# Tuning a nanobody against a YfiR family protein

An arginine stands out at this site, a long, positively charged side chain on a strand beside a stretch of largely hydrophobic helical surface. It belongs to the target, a YfiR family protein from a Campylobacterota bacterium, and the binder was a 113-residue nanobody.

Target sequence, possibly a single domain: MRKILFSLILTVQVLAFDTPTAAKIFNKIFNEMSMQTPIRVYCINAKYQKVIQLAKDLKLEKNVTFADIVLVDALSEIPKGKHPIIFTTNLSVFRKNTHAIGAFYWEHGRPKIVFLQSRLQKHNITLSKSFQRYIVKELP

Starting nanobody: DVQLVESGGGLVQPGGSLRLSCAASESISDSDFMAWYRQGPGEQRELVAVILIFDFTNYADSVKGRFTISRDNAKNMVYLLMSNLRPEDTAVYYCNRPGEEPWGQGTQVTVSS

In silico complex, binder last:
């Protein structure tokens, strides 16, 4: 078994993306979307609920009706019925659901942030100047 | 094809400070992870510090509060500021993008009285 190669890869992933670090990342992402703090996030995914709870300016929202944004990692996590905009950690959700205005996902071991221009426009979402670089015209 | 060249190592007394530099041959993306690793005599290479998207950082427990990773993407540079150095910090230090090979030559840091 190739312990050395797997150990180095696992160590980077554990050190780089623990729950407190993920909380800082999502706190930043959602703050750049010009929403008023605390930003109310609906999320049924247990891992990301813990992330939201640690984030400085985010608040876990149990009732989707009161949420500013929905965070999902899978299509099955999308609320049925009316809901606000979606941010996803899953590229397949981003590709398949027109309410998913942006995504944070991994490609070849590298994190990616994207927002689809047409969906930002449809939902009247303005990103900060520093986040304009993450806007794409076509789905990845 | 990205080449990373480490520099800034040397001999320092316990409690001293050093700043390591890592020069990249190509542009480093704002979303890239960049990391410092070290390998002591007879030891396995270990992750020391990582800089993430938005310049968030994380550190191995053995160096928390003493080391600071930073970068300047406009200059294609990554840095490791090491403070309050201890003999156990003696190692060859490498920078890399996590998961990539090959490794550079590294830069030797020796902490000795």
């Amino acid at each position: 078994m190739r312990k050395i190669l797997f150990s180095l890869i696992l160590t980077v992933q554990v050190l780089a993306f623990d729950t407190p670090t993920a909380a800082k990342i999502f706190n930043k992402i959602f703050n750049e979307m010009s929403m008023q703090t605390p930003i109310r996030v609906y999320c049924i995914n247990a891992k990301y609920q813990k992330v939201i709870q640690l984030a400085k300016d985010l608040k876990l929202e149990k009732n989707v009706t009161f949420a500013d944004i929905v965070l999902v990692d899978a299509l099955s996590e999308i609320p049925k019925g009316k809901h606000p905009i979606i941010f996803t950690t899953n590229l397949s959700v981003f590709r398949k659901n027109t309410h998913a205005i942006g995504a944070f996902y991994w490609e070849h071991g590298r994190p990616k942030i994207v927002f689809l221009q047409s969906r930002l426009q449809k939902h009247n979402i303005t990103l900060s100047k520093s986040f304009q670089r993450y806007i794409v015209k076509e789905l990845p | 094809d990205v080449q990373l060249v480490e520099s800034g190592g040397g001999l320092v007394q316990p409690g001293g400070s050093l700043r390591l530099s890592c020069a990249a041959s190509e542009s480093i993306s704002d979303s890239d992870f960049m990391a410092w690793y070290r390998q002591g005599p007879g030891e396995q290479r270990e992750l020391v510090a990582v800089i993430l998207i938005f310049d968030f950082t994380n550190y191995a427990d053995s160096v928390k509060g003493r080391f600071t990773i930073s970068r300047d993407n406009a200059k294609n540079m990554v840095y490791l500021l090491m403070s309050n150095l201890r003999p156990e910090d003696t190692a060859v230090y490498y920078c890399n993008r996590p998961g990539e090979e090959p490794w550079g030559q590294g830069t030797q840091v020796t902490v000795s009285s």

Every structure here came from a model, and every effect on binding was predicted by scoring those structures, not measured. Residues are numbered sequentially along each chain, with no antibody scheme. Each trial was built on the baseline, the best design up to that point.

## Trial 1: L52N

The CDR2 swap L52N was predicted to be tolerated, leaving the baseline unchanged. Leu52 had rested against the target's Ala16, and asparagine hydrogen-bonded to that residue's backbone instead, apparently an even trade.

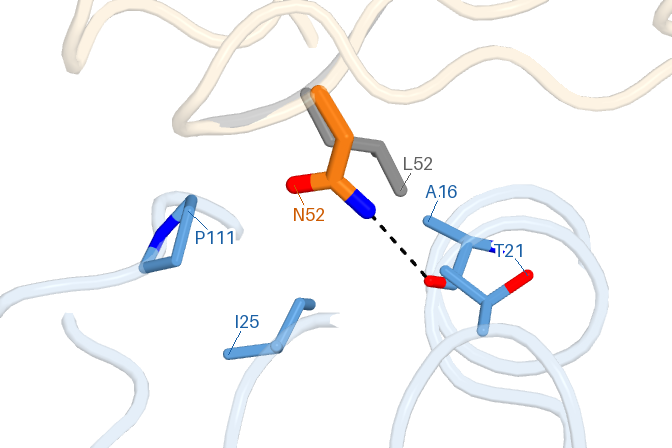
L52N near the target's Ala16 and Thr21, with the old side chain gray, the new one orange and target residues blue. Each close-up shows one of several predicted models, with close polar atoms joined by dashes; the discussion ignores those that don't recur across predictions.

## Trial 2: I53L and F54S

With I53L and F54S, the design ranked far lower, and the model could not place it reliably. The binder's Ile53 had touched the target's Ile25 and Ile113, while its Phe54 lay among those two, Lys28, Ile29, Phe131 and Tyr134. Small, polar serine probably could not fill that greasy pocket, though both swaps came together.

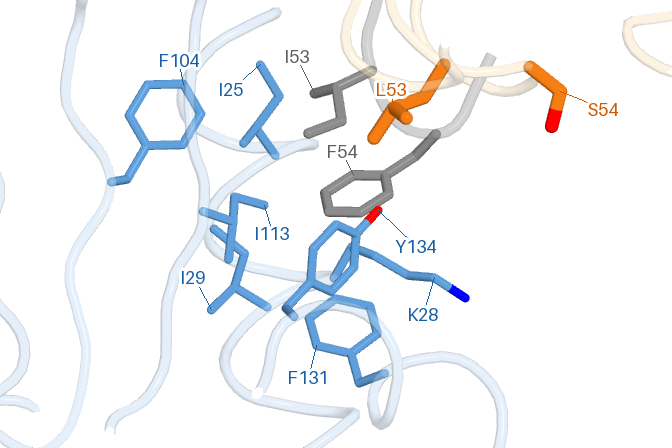
I53L and F54S, laid onto the earlier pose, with the target's Ile25, Ile29 and Phe131.

## Trial 3: F56P

F56P was predicted to impair binding severely, again with no dependable pose. The binder's Phe56 had covered Lys24 and Ile25 on a target helix. Proline offers much less surface and may also have distorted CDR2.

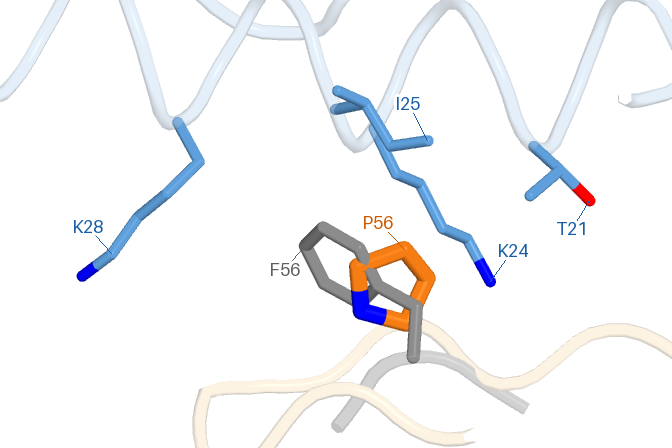
F56P beside the target's Lys24 and Ile25.

## Trial 4: I53L

Alone, I53L made no real difference to the ranking and was not kept. Leucine held on to the target's Ile113 and exchanged Ile25 for Phe104 and Pro111. That points to F54S as the likely problem in trial 2.

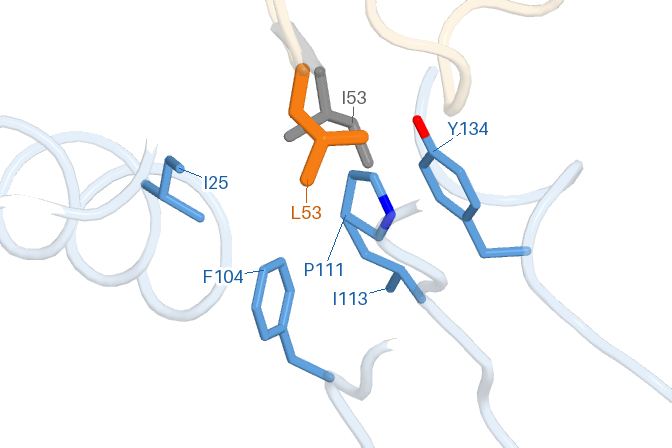
I53L among the target's Ile25, Phe104, Pro111 and Ile113.

## Trial 5: N58D and R97E

The pairing of N58D and R97E ranked level with the baseline, which stayed. In CDR3, glutamate turned a like-charge encounter with the target's Arg110 into a salt bridge. But the pose shifted, and Asp58 lost asparagine's hydrogen bonds to the target's Leu15 backbone, Asp18 and Thr21. Gain and loss may have cancelled.

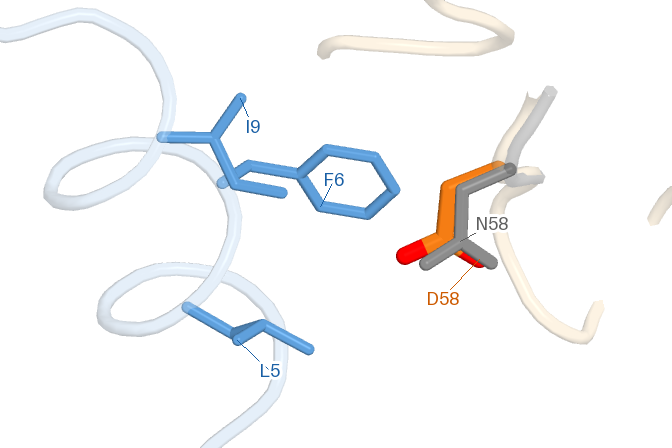
N58D near the target's Leu5, Phe6 and Ile9, with the old binder laid onto the new pose.

## Trial 6: S31T and L52I

Together, S31T and L52I were predicted to improve binding, and they became the baseline. In CDR1, Ser31 had only grazed the target's Pro111, whereas threonine hydrogen-bonded to its backbone and met Tyr134. Ile52 reached the target's Phe17 as well as Ala16, and the binder's Asp32 gained a salt bridge to Arg110. Both new side chains branch near the backbone, which may have steadied the loops, but neither was tested alone.

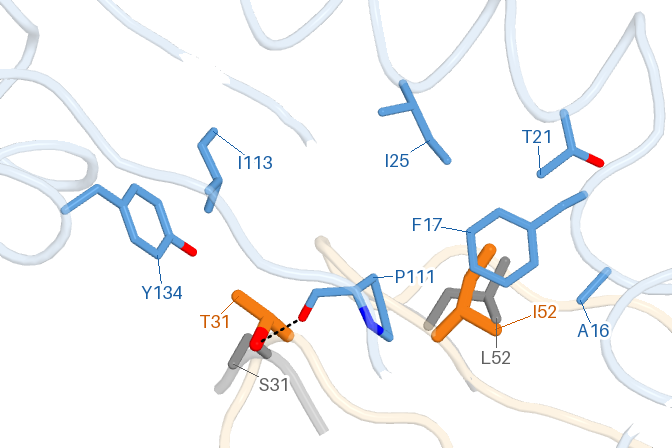
S31T and L52I with the target's Ala16, Phe17, Pro111 and Tyr134.

## Trial 7: D32I and F54E

By the model, D32I with F54E was far less likely to bind. The nanobody took a different pose, with Glu54 merely brushing the target's Lys24. Ile32, replacing the salt bridge to Arg110, moved against the target's Lys28, Ile29, Ile113 and Phe131. The pocket seemed to prefer a hydrophobic occupant to a charged one.

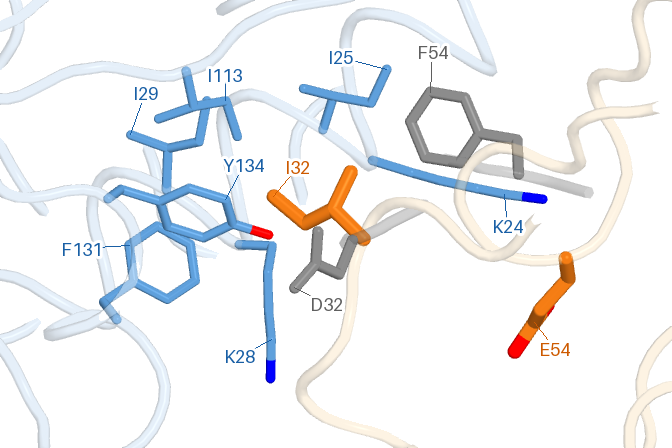
D32I and F54E with the target's Lys24, Ile29 and Phe131, the old binder laid onto the new pose.

## Trial 8: D32N

D32N ranked lower. Asparagine resembles aspartate without the charge, and the salt bridge to the target's Arg110 faded to a glancing contact. The binder's Thr31 also lost its hydrogen bond, so the charge may have helped position CDR1.

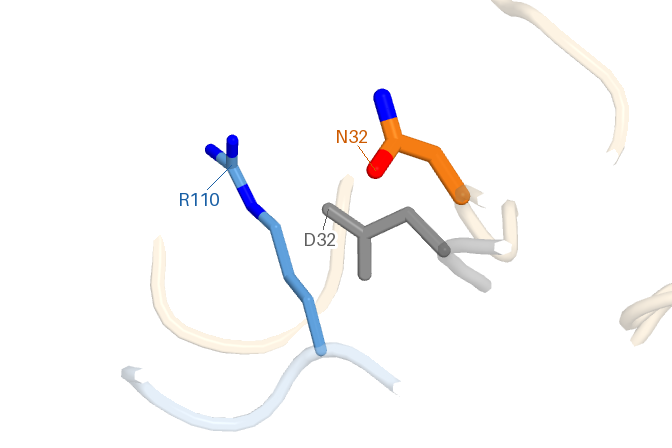
D32N beside the target's Arg110.

## Trial 9: D32S and R97K

Combining D32S with R97K was predicted to be damaging. Ser32 found no lasting partner, while Lys97 kept a positive charge next to the target's Arg110. The binder's Thr31 again lost its hydrogen bond, echoing the previous trial.

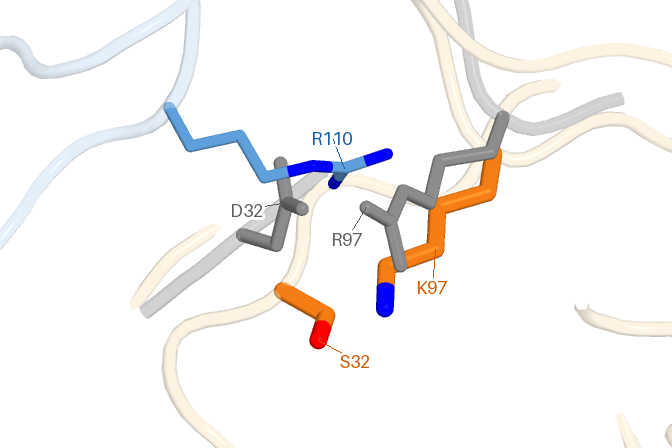
D32S and R97K around the target's Arg110.

## Trial 10: R97D

R97D left the design less likely to bind, by the model. Aspartate replaced the like-charge pairing with a salt bridge to the target's Arg110, but the hydrogen bonds from the binder's Thr31 and Pro98 disappeared. Perhaps the new pairing cost more in surrounding geometry than it returned.

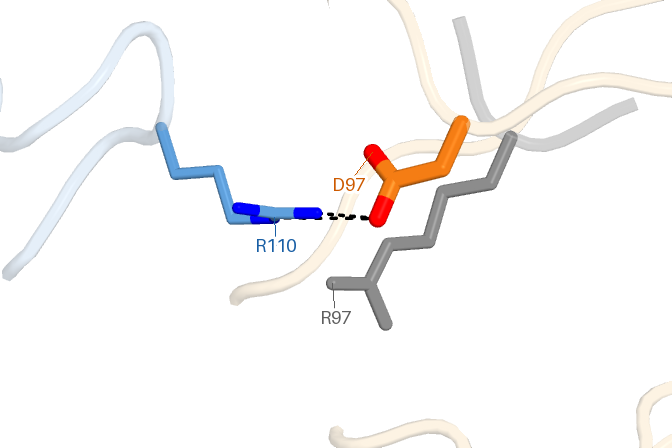
R97D beside the target's Arg110.

## Trial 11: D30S and P98Y

The design carrying D30S and P98Y ranked below the baseline. Ser30 kept a hydrogen bond to the target's Tyr134 but gave up the salt bridge to Arg133. Tyr98 touched the target's Ile9, Arg110 and Pro111, yet lacked proline's Val12 contact and backbone hydrogen bond to Arg110. Either swap could have been responsible.

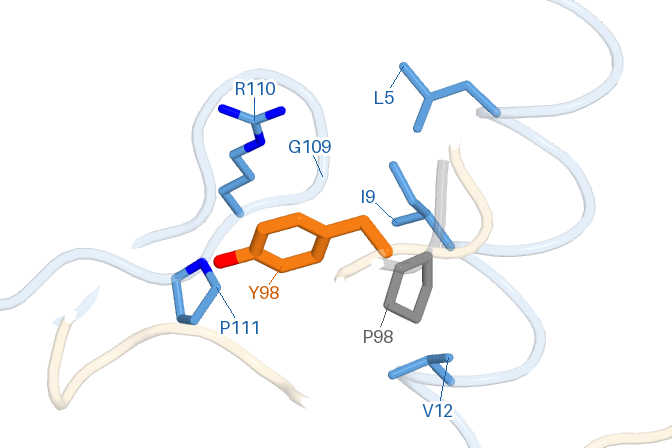
P98Y among the target's Ile9, Val12, Arg110 and Pro111.

## Trial 12: D32L and P98Y

D32L alongside P98Y was predicted to impair binding. Leu32 and Tyr98 both leaned on the target's Pro111, but the salt bridge and backbone hydrogen bond their predecessors made to Arg110 were gone, as was the hydrogen bond from the binder's Thr31. Hydrophobic contact seemed a poor substitute here.

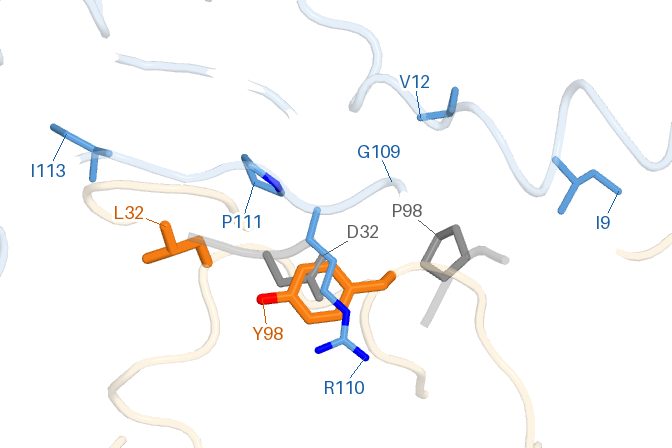
D32L and P98Y near the target's Arg110 and Pro111.

## Trial 13: I52N

I52N ranked lower. As in trial 1, asparagine bonded to the target's Ala16 backbone, but this time it displaced an isoleucine that also reached Phe17. The same residue could match one baseline and fall short of the next.

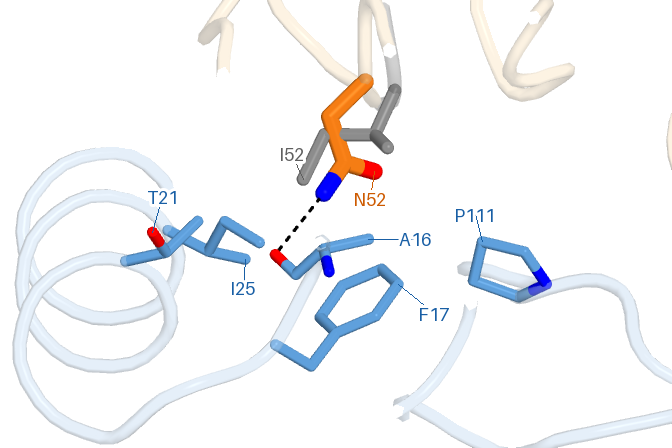
I52N beside the target's Ala16 and Phe17.

## Trial 14: I52T

The model predicted I52T to be tolerated, and isoleucine stayed. Threonine kept contact with the target's Ala16 but not Phe17, so losing Phe17 cannot fully explain trial 13. The branched shape shared by threonine and isoleucine may matter more.

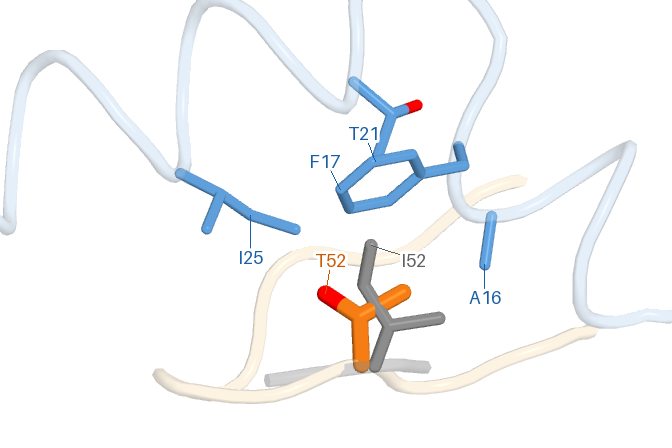
I52T beside the target's Ala16 and Phe17.

## Trial 15: F56H

F56H was predicted to be highly damaging. Histidine still lay against the target's Lys24 and Ile25, so local contacts explain little. Hydrogen bonds from the binder's Thr31, Asn58 and Pro98 vanished, suggesting that the smaller, more polar ring seated the whole nanobody less well.

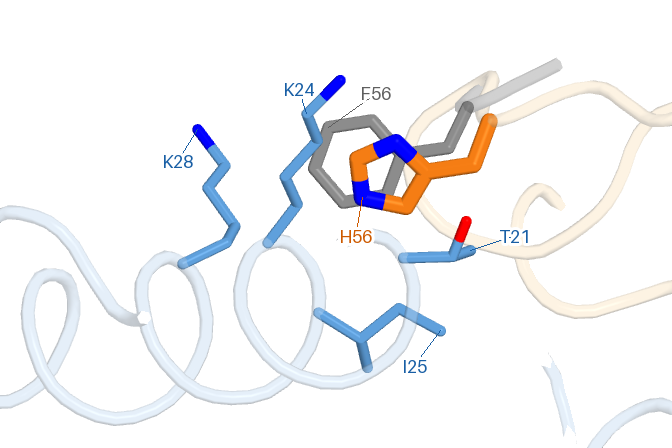
F56H against the target's Lys24 and Ile25.

## Trial 16: N58Y

N58Y was predicted to be advantageous and joined the baseline. Asparagine had hydrogen-bonded to the target's Leu15 backbone and Thr21. In a shifted pose, tyrosine bonded to Thr21 and Lys24 and touched Leu5. A long ring with a polar tip plausibly suited this mixed surface.

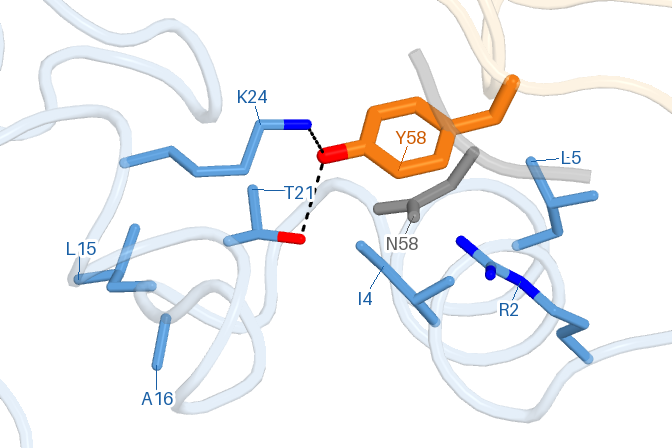
N58Y with the target's Leu5, Leu15, Thr21 and Lys24.

## Trial 17: F33P

With F33P the design ranked higher, and the swap was carried forward. The binder's Phe33 had touched the target's Val12, Phe17, Trp106 and Pro111, while proline, after another shift in pose, met Leu15 and Pro111. Those contacts do not explain the gain, though proline may have stiffened CDR1.

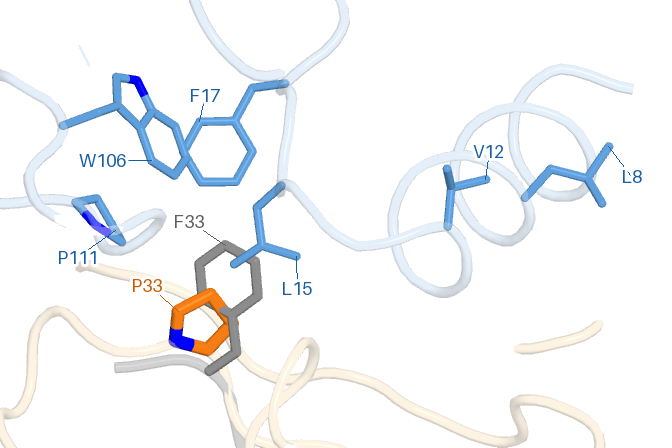
F33P among the target's Val12, Leu15, Phe17, Trp106 and Pro111.

## Trial 18: T31S and Y58T

T31S with Y58T made binding far less likely, by the model. Ser31 lost the hydrogen bond to the target's Pro111 backbone. Tyr58 had come to lie against the target's Phe6 while bonding to Thr21 and Lys24, but the shorter threonine touched only Leu15. The pose shifted, and the blame cannot be divided.

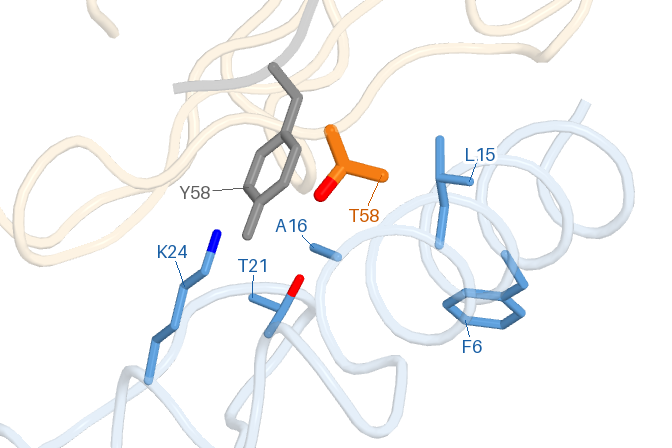
Y58T with the target's Phe6, Leu15, Thr21 and Lys24.

## The overall best design

The best design, from trial 17, carried S31T, F33P, L52I and N58Y. It ranked far above the start, with a confidently predicted interface.

Final nanobody: DVQLVESGGGLVQPGGSLRLSCAASESISDTDPMAWYRQGPGEQRELVAVIIIFDFTYYADSVKGRFTISRDNAKNMVYLLMSNLRPEDTAVYYCNRPGEEPWGQGTQVTVSS

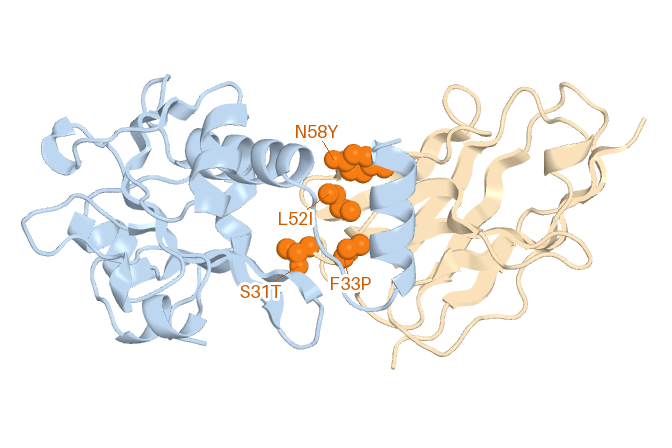
The final complex, target pale blue and binder pale orange, with side chains that differ from the start as orange spheres.

## What this target wants

The predictions favored a hydrophobic, aromatic CDR2: Phe54 in the target's pocket around Ile25, Ile29, Phe131 and Tyr134, Phe56 over its Lys24 and Ile25, and Tyr58 reaching its Phe6, Thr21 and Lys24. Binder position 52 did best with branched isoleucine or threonine, and 53 accepted isoleucine or leucine.

In CDR1, they favored Thr31 bonding to the target's Pro111 backbone and proline at 33, with Asp30 retained opposite the target's Arg133. Aspartate was also preferred at 32, although its salt bridge was not among the final contacts. There, the target's Arg110 paired with the binder's Glu100.

The predictions argued against small or polar replacements at binder positions 54 and 56, and against removing the charge at 32. Both designs with tyrosine at 98 ranked lower, and an acid at 97 brought no predicted gain, however inviting the nearby arginine looked.